# Nanobody designs against a PqqD family protein

The target was a PqqD family protein from Eubacteriales, possibly a single domain of it.

Target sequence: MKIKDGFIYRQVAGQHVVIPVGENIADFNGIVNLNETAAFMWLKLQEGSSQEQLVAALQNEFDVDAQQALQDVAAFVQDLRELKAIADE

Starting nanobody (VHH): QVQLQESGGGLVQPGGSLRLSCAASGSISGILSTGWYRQAPGKQRELVAAIFNTGIELYADSVKGRFTISRDNAKNTVYLQMNSLKPEDTAVYYCTAFDPSLDIRYWGQGTQVTVSS

Modelled complex:
């Protein structure tokens, strides 16, 4: 799984923001605000990650157990699929 | 079935504020995202803001920094706080909710927002 090209991550005034840029943003002109855990997962997915790798990374960075980490990753990936921001590679 | 009920629209002067509410009822467990679209006379409907179950927030460029979307899970209600309103914000605002498992998008009836001196 990897974030599609055409997104820029910025941290502005303590907020985690993603800006869609370029020609492959078909359905949305605007900004995406992410909380701290979502921003961490976004940055891992910019490099590319499996679901299992992302769950492990989330547990290593945050105080969550394996079941909660699995649920958080699955929900985040589902949200990214609706945003058309993620590719399965 | 899901029912969406909007409230909070009205007439306001430029620079003013309004807060829209969208209360959801019915079979809401499958809803992934809730948000607001608007349609001005003679224009196509456009996304204004949306909030996802994981707390991801979207904002259109035209409203960023002025509008804030939020959710009260206990009341199954999504709010749109609209500050620094401009005449260009005049539109009917529609609450919408999407259930990807059923591939169904629900719409409210809409609430009129008018920004005029």
């Amino acid at each position: 799984m990897k974030i599609k090209d055409g997104f820029i991550y910025r941290q502005v005034a303590g907020q985690h923001v993603v800006i869609p840029v370029g020609e492959n943003i078909a359905d949305f002109n605007g900004i995406v605000n992410l909380n701290e855990t979502a921003a961490f997962m976004w940055l891992k997915l910019q490099e590319g990650s499996s679901q299992e790798q992302l769950v492990a990374a989330l547990q290593n960075e945050f105080d969550v157990d394996a079941q909660q980490a699995l649920q958080d990753v699955a929900a985040f990936v589902q949200d990214l699929r609706e945003l058309k921001a993620i590719a399965d590679e | 079935q899901v029912q969406l009920q909007e409230s909070g629209g009205g007439l306001v002067q430029p620079g003013g504020s309004l807060r829209l509410s969208c209360a959801a009822s019915g079979s809401i467990s499958g809803i992934l995202s809730t948000g607001w679209y608007r349609q001005a006379p003679g224009k196509q409907r456009e996304l204004v803001a949306a909030i996802f179950n994981t707390g991801i927030e979207l904002y259109a460029d035209s409203v960023k920094g002025r509008f804030t979307i939020s959710r009260d899970n206990a009341k199954n209600t999504v709010y749109l706080q609209m500050n620094s309103l401009k005449p260009e914000d005049t539109a009917v605002y529609y609450c919408t909710a999407f259930d990807p498992s059923l591939d169904i998008r629900y719409w409210g009836q809409g609430t009129q927002v008018t920004v005029s001196s």

Numbering ran sequentially along each chain, with no antibody scheme. All structures were computed, and every statement about binding rested on prediction rather than measurement.

The site joined a strand and its flanking loops, from Phe28 to Asn35, with helical surface bearing the hydrophobic Phe76 and Leu83 and the acidic Asp79 and Glu82. The starting binder met it mostly through CDR2, with help from CDR1, CDR3 and the framework.

## CDR2 and the target's strand

The first design made two CDR2 edits, phenylalanine 52 to leucine and tyrosine 59 to phenylalanine, and showed a predicted gain in affinity over the start. The smaller Leu52 still lay against the target's Asp79 and Leu83 but left Glu82. Phe59, lacking the hydroxyl, kept its packing and backbone hydrogen bond with target Ile31 but left Asn33. Nearby, the binder's Asn53 gained a backbone hydrogen bond to Asp79, and its Ile56 traded Leu83 for Ala38, suggesting that the loop had reseated. Both edits were carried forward in the new running best.

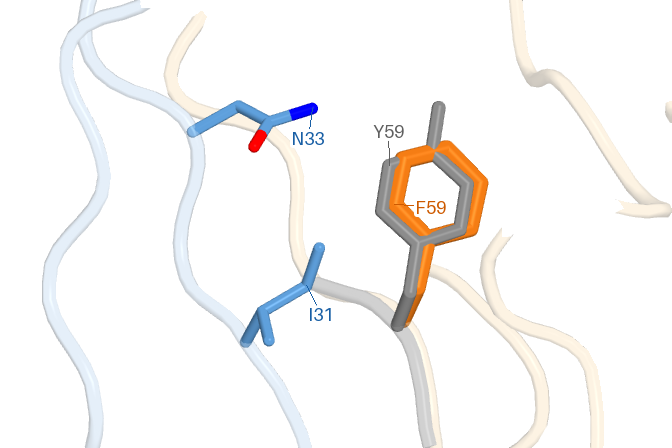
Tyrosine 59 to phenylalanine beside target Ile31 and Asn33, with the old side chain gray, the new one orange and target residues blue. Only one of the repeated predictions is pictured each time, with dashes for its possible hydrogen bonds; a bond that most other predictions lack is treated as absent in the text.

The binder was next altered by serine 33 to tyrosine in CDR1 and phenylalanine 59 to tyrosine. Its predicted grip loosened greatly, and no reliable pose emerged. Ser33 had hydrogen-bonded to the target's Glu82, where a large ring may not have fitted. Tyr59 had been compatible with the starting pose, though its part here was unknown.

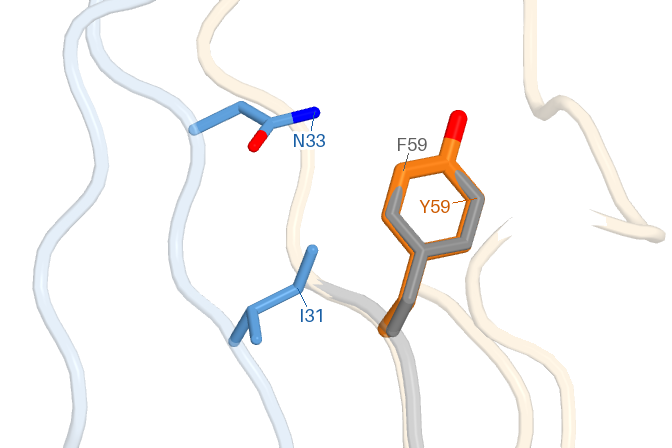
Phenylalanine 59 to tyrosine, laid onto the earlier pose beside target Ile31 and Asn33.

## The CDR2 turn and its flanks

One would have expected the variant with threonine 54 to aspartate and glycine 55 to tyrosine to bind far more weakly than the running best. Thr54 had nestled against the target's Ala75, Phe76 and Asp79, hydrogen-bonding to Asp79 and, through backbone, to Asn35. Asp54 held no lasting contact, plausibly because Asp79 repelled it. Tyr55 reached target Thr37 and Asp72, where glycine had made no stable contact, but the pose shifted and the binder's Asp61 lost its backbone bond to Asn29.

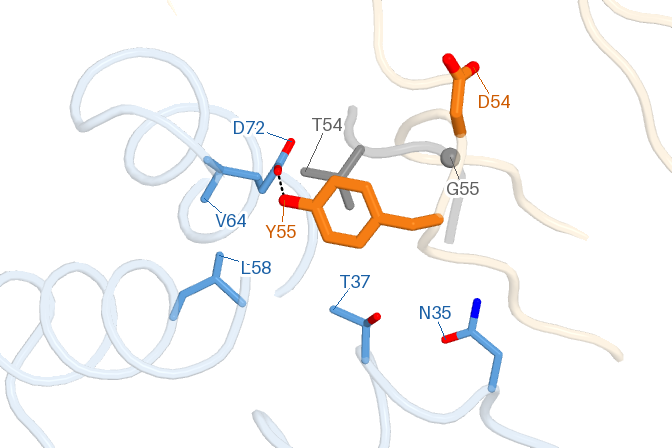
Glycine 55 to tyrosine and threonine 54 to aspartate, with the earlier binder laid onto this pose, near the target's Asn35, Thr37 and Asp72.

Compared with the running best, the binder carrying glycine 55 to leucine and isoleucine 56 to arginine showed a large predicted loss of affinity. It could not be placed with confidence. Ile56 had rested on the target's Leu34, Ala38 and Phe76, a nonpolar patch ill suited to a charge. Replacing glycine may also have strained the turn.

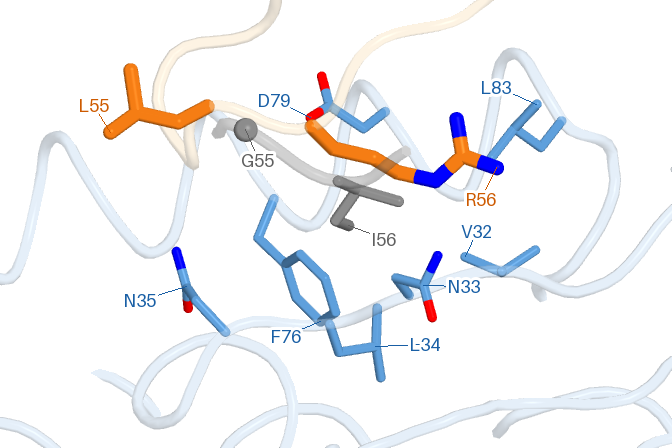
Isoleucine 56 to arginine and glycine 55 to leucine near target Leu34, Asn35 and Phe76.

Another design changed glutamate 57 to phenylalanine and, in CDR3, proline 100 to leucine. Its modelled hold was much looser, with no dependable pose. Glu57 had paired backbone to backbone with the target's Asn33, while Pro100 had only grazed Gln78. These contacts did not explain the loss.

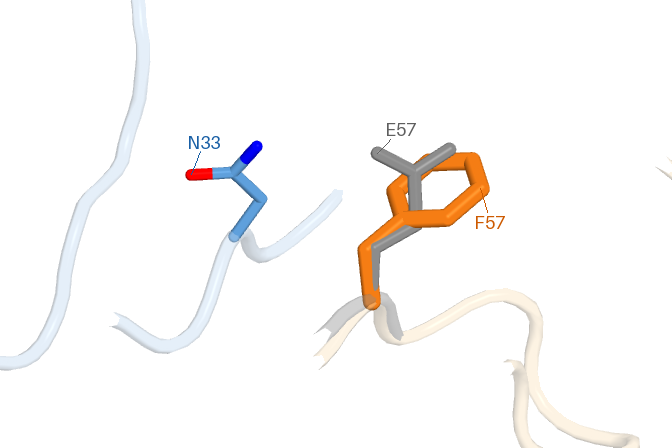
Glutamate 57 to phenylalanine, laid onto the earlier pose beside target Asn33.

## Along the acidic helix

With leucine 52 to lysine and glutamate 57 to methionine, the binder was expected to bind more weakly than the running best. Lys52 formed a salt bridge with the target's Glu82 but gave up Leu83. Met57 kept the backbone bond to target Asn33 and added packing there. The binder's Ser33, Asn53 and Thr54 lost hydrogen bonds to Glu82, Asp79 and Asn35, respectively, so the new charge pair may have displaced more than it supplied.

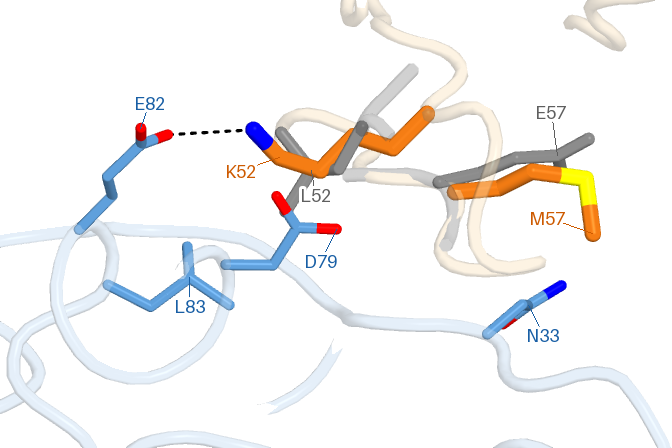
Glutamate 57 to methionine and leucine 52 to lysine with target Asn33, Asp79, Glu82 and Leu83.

The design carrying leucine 32 to valine and serine 33 to arginine, both in CDR1, showed lower predicted affinity than the running best. The shorter Val32 only brushed the target's Gln78, on which leucine had packed. Arg33 replaced serine's hydrogen bond to Glu82 with packing and a salt bridge, but complementary charge did not rescue the pair.

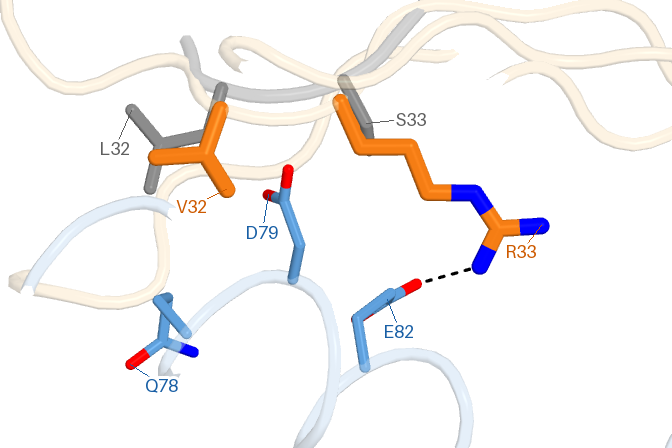
Serine 33 to arginine and leucine 32 to valine facing target Gln78, Asp79 and Glu82.

The binder was then altered by serine 33 to threonine and glycine 55 to phenylalanine, which greatly loosened its predicted grip. Phe55 spread over the target's Thr37, Ala38, Met41, Asp72 and Phe76 and made a backbone bond to Asn35. However, Thr33 lost the hydrogen bond to Glu82, while the binder's Thr54 stopped packing on Asp79 and its Ile56 left Ala38. The ring may have gained surface at its neighbours' expense.

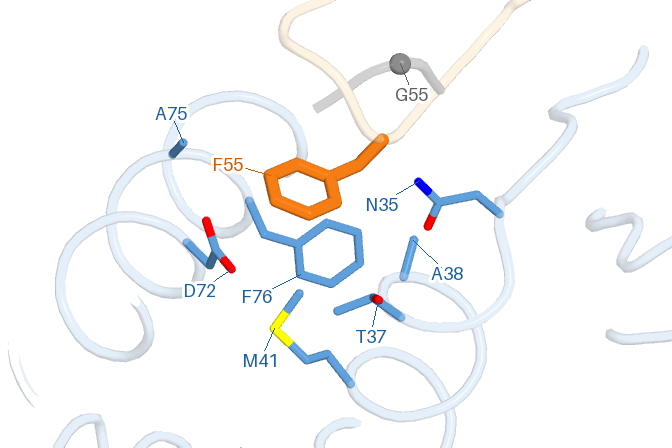
Glycine 55 to phenylalanine among target Asn35, Thr37, Ala38, Met41, Asp72 and Phe76.

One would have expected the variant with leucine 52 to phenylalanine and asparagine 53 to phenylalanine to bind about as tightly as the running best. Phe52 regained the target's Glu82, and Phe53 added packing on Ala75 while keeping the backbone bond to Asp79. The binder's Thr54 lost its bond to Asn35 and its Ile56 left Ala38, perhaps cancelling the gains. Neither edit was kept.

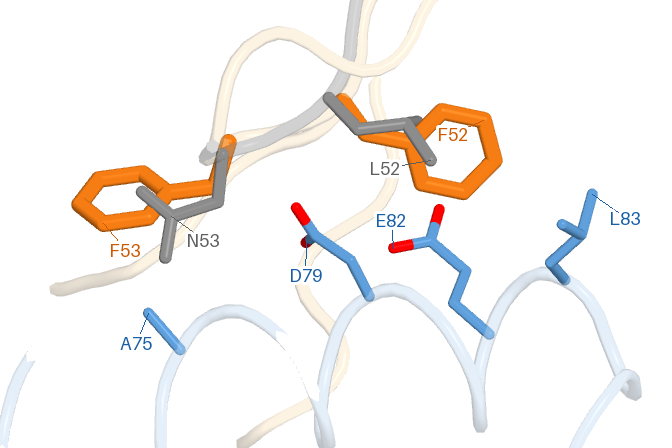
Leucine 52 and asparagine 53, each to phenylalanine, against target Ala75, Asp79, Glu82 and Leu83.

## CDR3, CDR1 and the edges of the site

Against the running best, the binder carrying phenylalanine 59 to tyrosine and, in CDR3, arginine 105 to leucine showed a steep predicted drop in affinity. Its placement was uncertain. Leucine could not reproduce Arg105's salt bridge to the target's Glu82, but the restored hydroxyl beside target Ile31 could also have mattered.

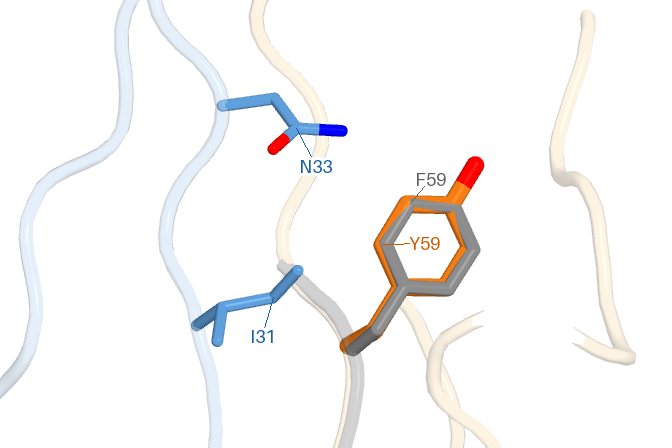
Phenylalanine 59 to tyrosine, superimposed on the earlier pose near target Ile31 and Asn33.

The next design changed leucine 52 to phenylalanine and, in CDR3, phenylalanine 98 to leucine. Its computed hold weakened greatly. Both positions kept their partners: the target's Asp79 and Leu83 for 52, and Glu82 for 98. The cost may have been indirect, since the binder's Ser33 and Asn53 lost their hydrogen bonds to Glu82 and Asp79, and its Thr54 left Phe76.

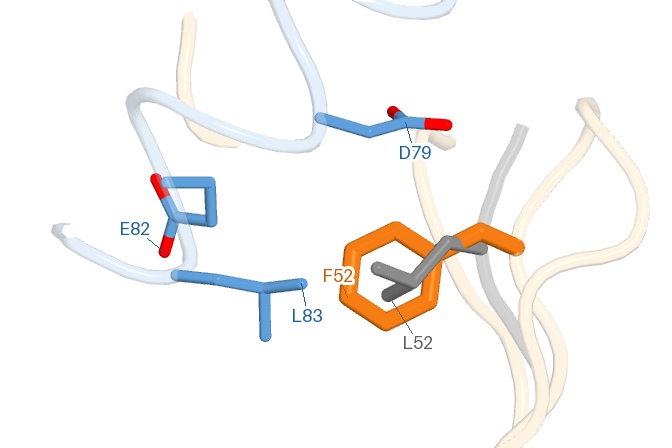
Leucine 52 to phenylalanine beside target Asp79, Glu82 and Leu83.

The variant with serine 33 to arginine and leucine 58 to phenylalanine was expected to bind much more weakly than the running best. Arg33 formed salt bridges with the target's Asp79 and Glu82 and hydrogen-bonded to Gln78. In CDR2, Leu58 had spanned target Phe28 and Leu83, whereas Phe58 lay on Phe28 and Gly30. The binder's framework Leu47 also lost Phe28, suggesting that the ring had disturbed this hydrophobic cluster.

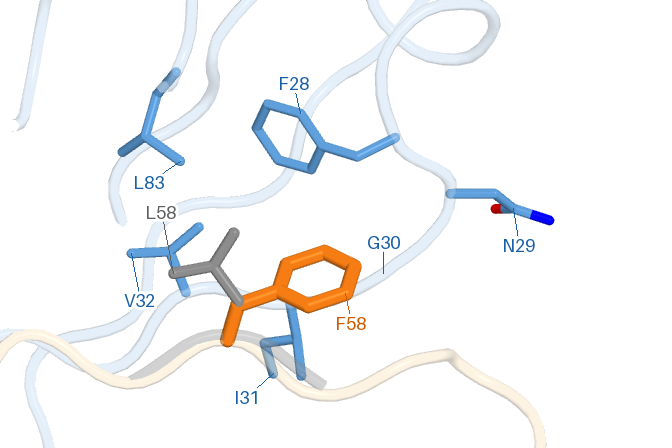
Leucine 58 to phenylalanine among target Phe28, Gly30, Val32 and Leu83.

## CDR2 between helix and strand

Relative to the running best, the binder carrying leucine 52 to alanine and glutamate 57 to valine showed a large predicted loss of affinity. It adopted a different pose, with Ala52 skimming the target's Leu70 and Ala74, and Val57 making a backbone bond to Gln51 instead of Asn33. Alanine may have been too short to anchor the loop on target Leu83.

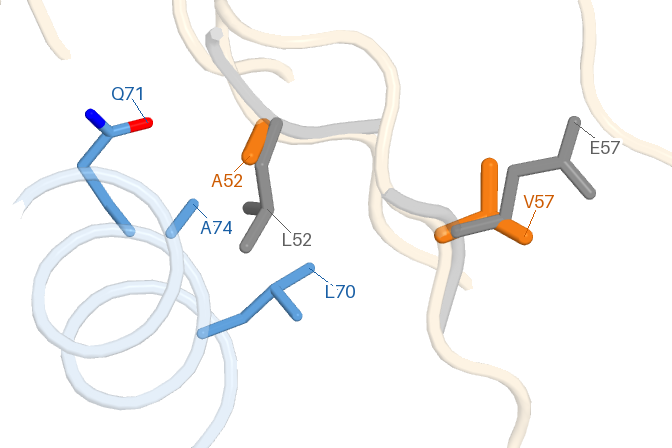
Leucine 52 to alanine and glutamate 57 to valine, with the earlier binder laid onto this pose, near target Leu70, Gln71 and Ala74.

The binder was altered by glycine 55 to aspartate and isoleucine 56 to leucine, and its predicted grip loosened. Asp55 made only glancing contact with the target's Asn33 and Asn35. Leu56 kept Leu34 and Phe76 but exchanged Ala38 for Val32, and the binder's Thr54 stopped packing on Asp79. The turn seemed sensitive to shape even with hydrophobicity preserved at 56.

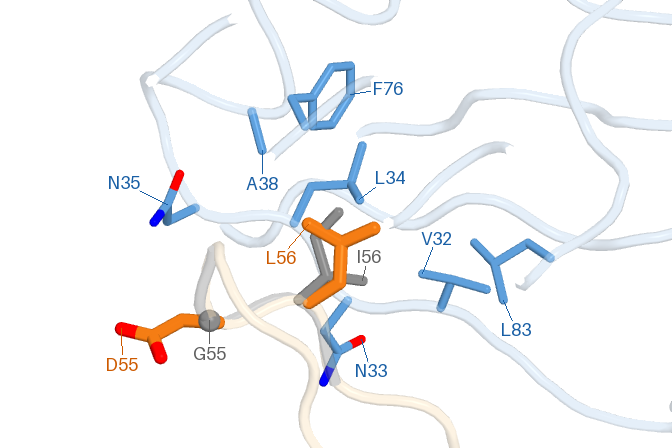
Isoleucine 56 to leucine and glycine 55 to aspartate near target Val32, Leu34, Asn35, Ala38 and Phe76.

One would have expected the variant with asparagine 53 to lysine and isoleucine 56 to tryptophan to bind far more weakly than the running best. No trustworthy pose was found. Asn53's backbone bond to the target's Asp79 had survived an earlier substitution, which hinted that tryptophan's bulk against target Leu34, Ala38 and Phe76 was the greater problem.

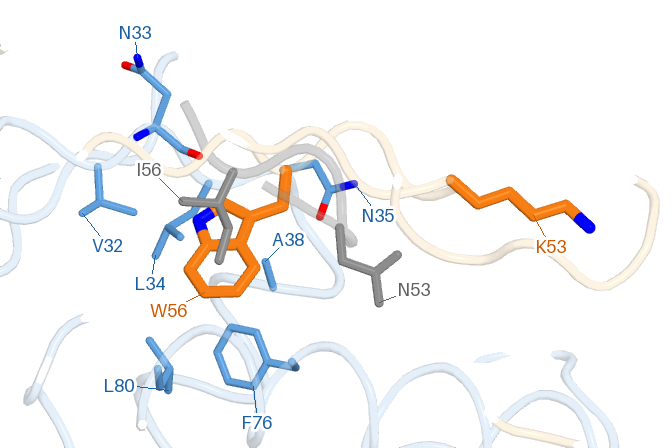
Isoleucine 56 to tryptophan and asparagine 53 to lysine near target Leu34, Ala38, Phe76 and Leu80.

Compared with the running best, the binder carrying glutamate 57 to threonine and phenylalanine 98 to asparagine showed a predicted gain in affinity. Thr57 kept the backbone pairing with the target's Asn33 and added a further hydrogen bond to it, as a short hydroxyl side chain could. Asn98 still packed on Glu82, offering that acid a polar neighbour. Either edit might have helped, and both were kept.

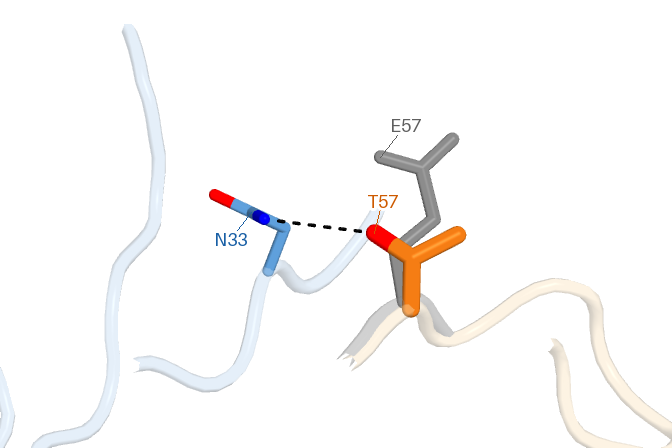
Glutamate 57 to threonine beside target Asn33.

## What the target wanted from a binder

That design was the best overall, differing from the start at Leu52, Thr57, Phe59 and Asn98. Its interface was modelled with confidence, and its predicted binding was far stronger than the start's.

Final sequence: QVQLQESGGGLVQPGGSLRLSCAASGSISGILSTGWYRQAPGKQRELVAAILNTGITLFADSVKGRFTISRDNAKNTVYLQMNSLKPEDTAVYYCTANDPSLDIRYWGQGTQVTVSS

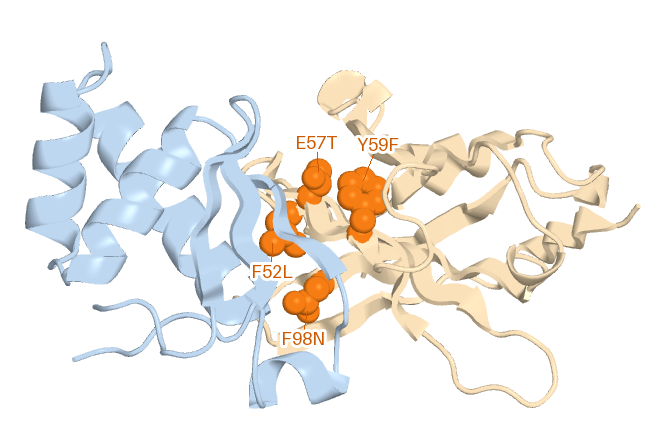
The final complex, with the target pale blue, the binder pale orange and side chains differing from the start as orange spheres.

Because edits came in pairs, preferences at single positions remained inferences. The predictions favored a binder whose backbone paired with the target's Asn33, Ile31 and Asn29 through positions 57, 59 and 61, with threonine at 57 and phenylalanine at 59. They favored medium-sized hydrophobic side chains in the core: Ile56 on the target's Leu34, Ala38 and Phe76, Leu58 on Phe28 and Leu83, and Leu52 on Leu83, where phenylalanine was sometimes tolerated. Facing the acidic helix, they favored the small hydroxyls of Thr54 at Asp79 and Ser33 at Glu82, with room for a polar residue at 98.

The predictions disfavored designs that replaced the binder's Gly55, put bulk or charge at 56, enlarged 58, shrank 52 to alanine or placed an acid at 54. New salt bridges from 33 or 52 never came with better predicted binding, and extra contacts appeared to count for little when they unsettled CDR2.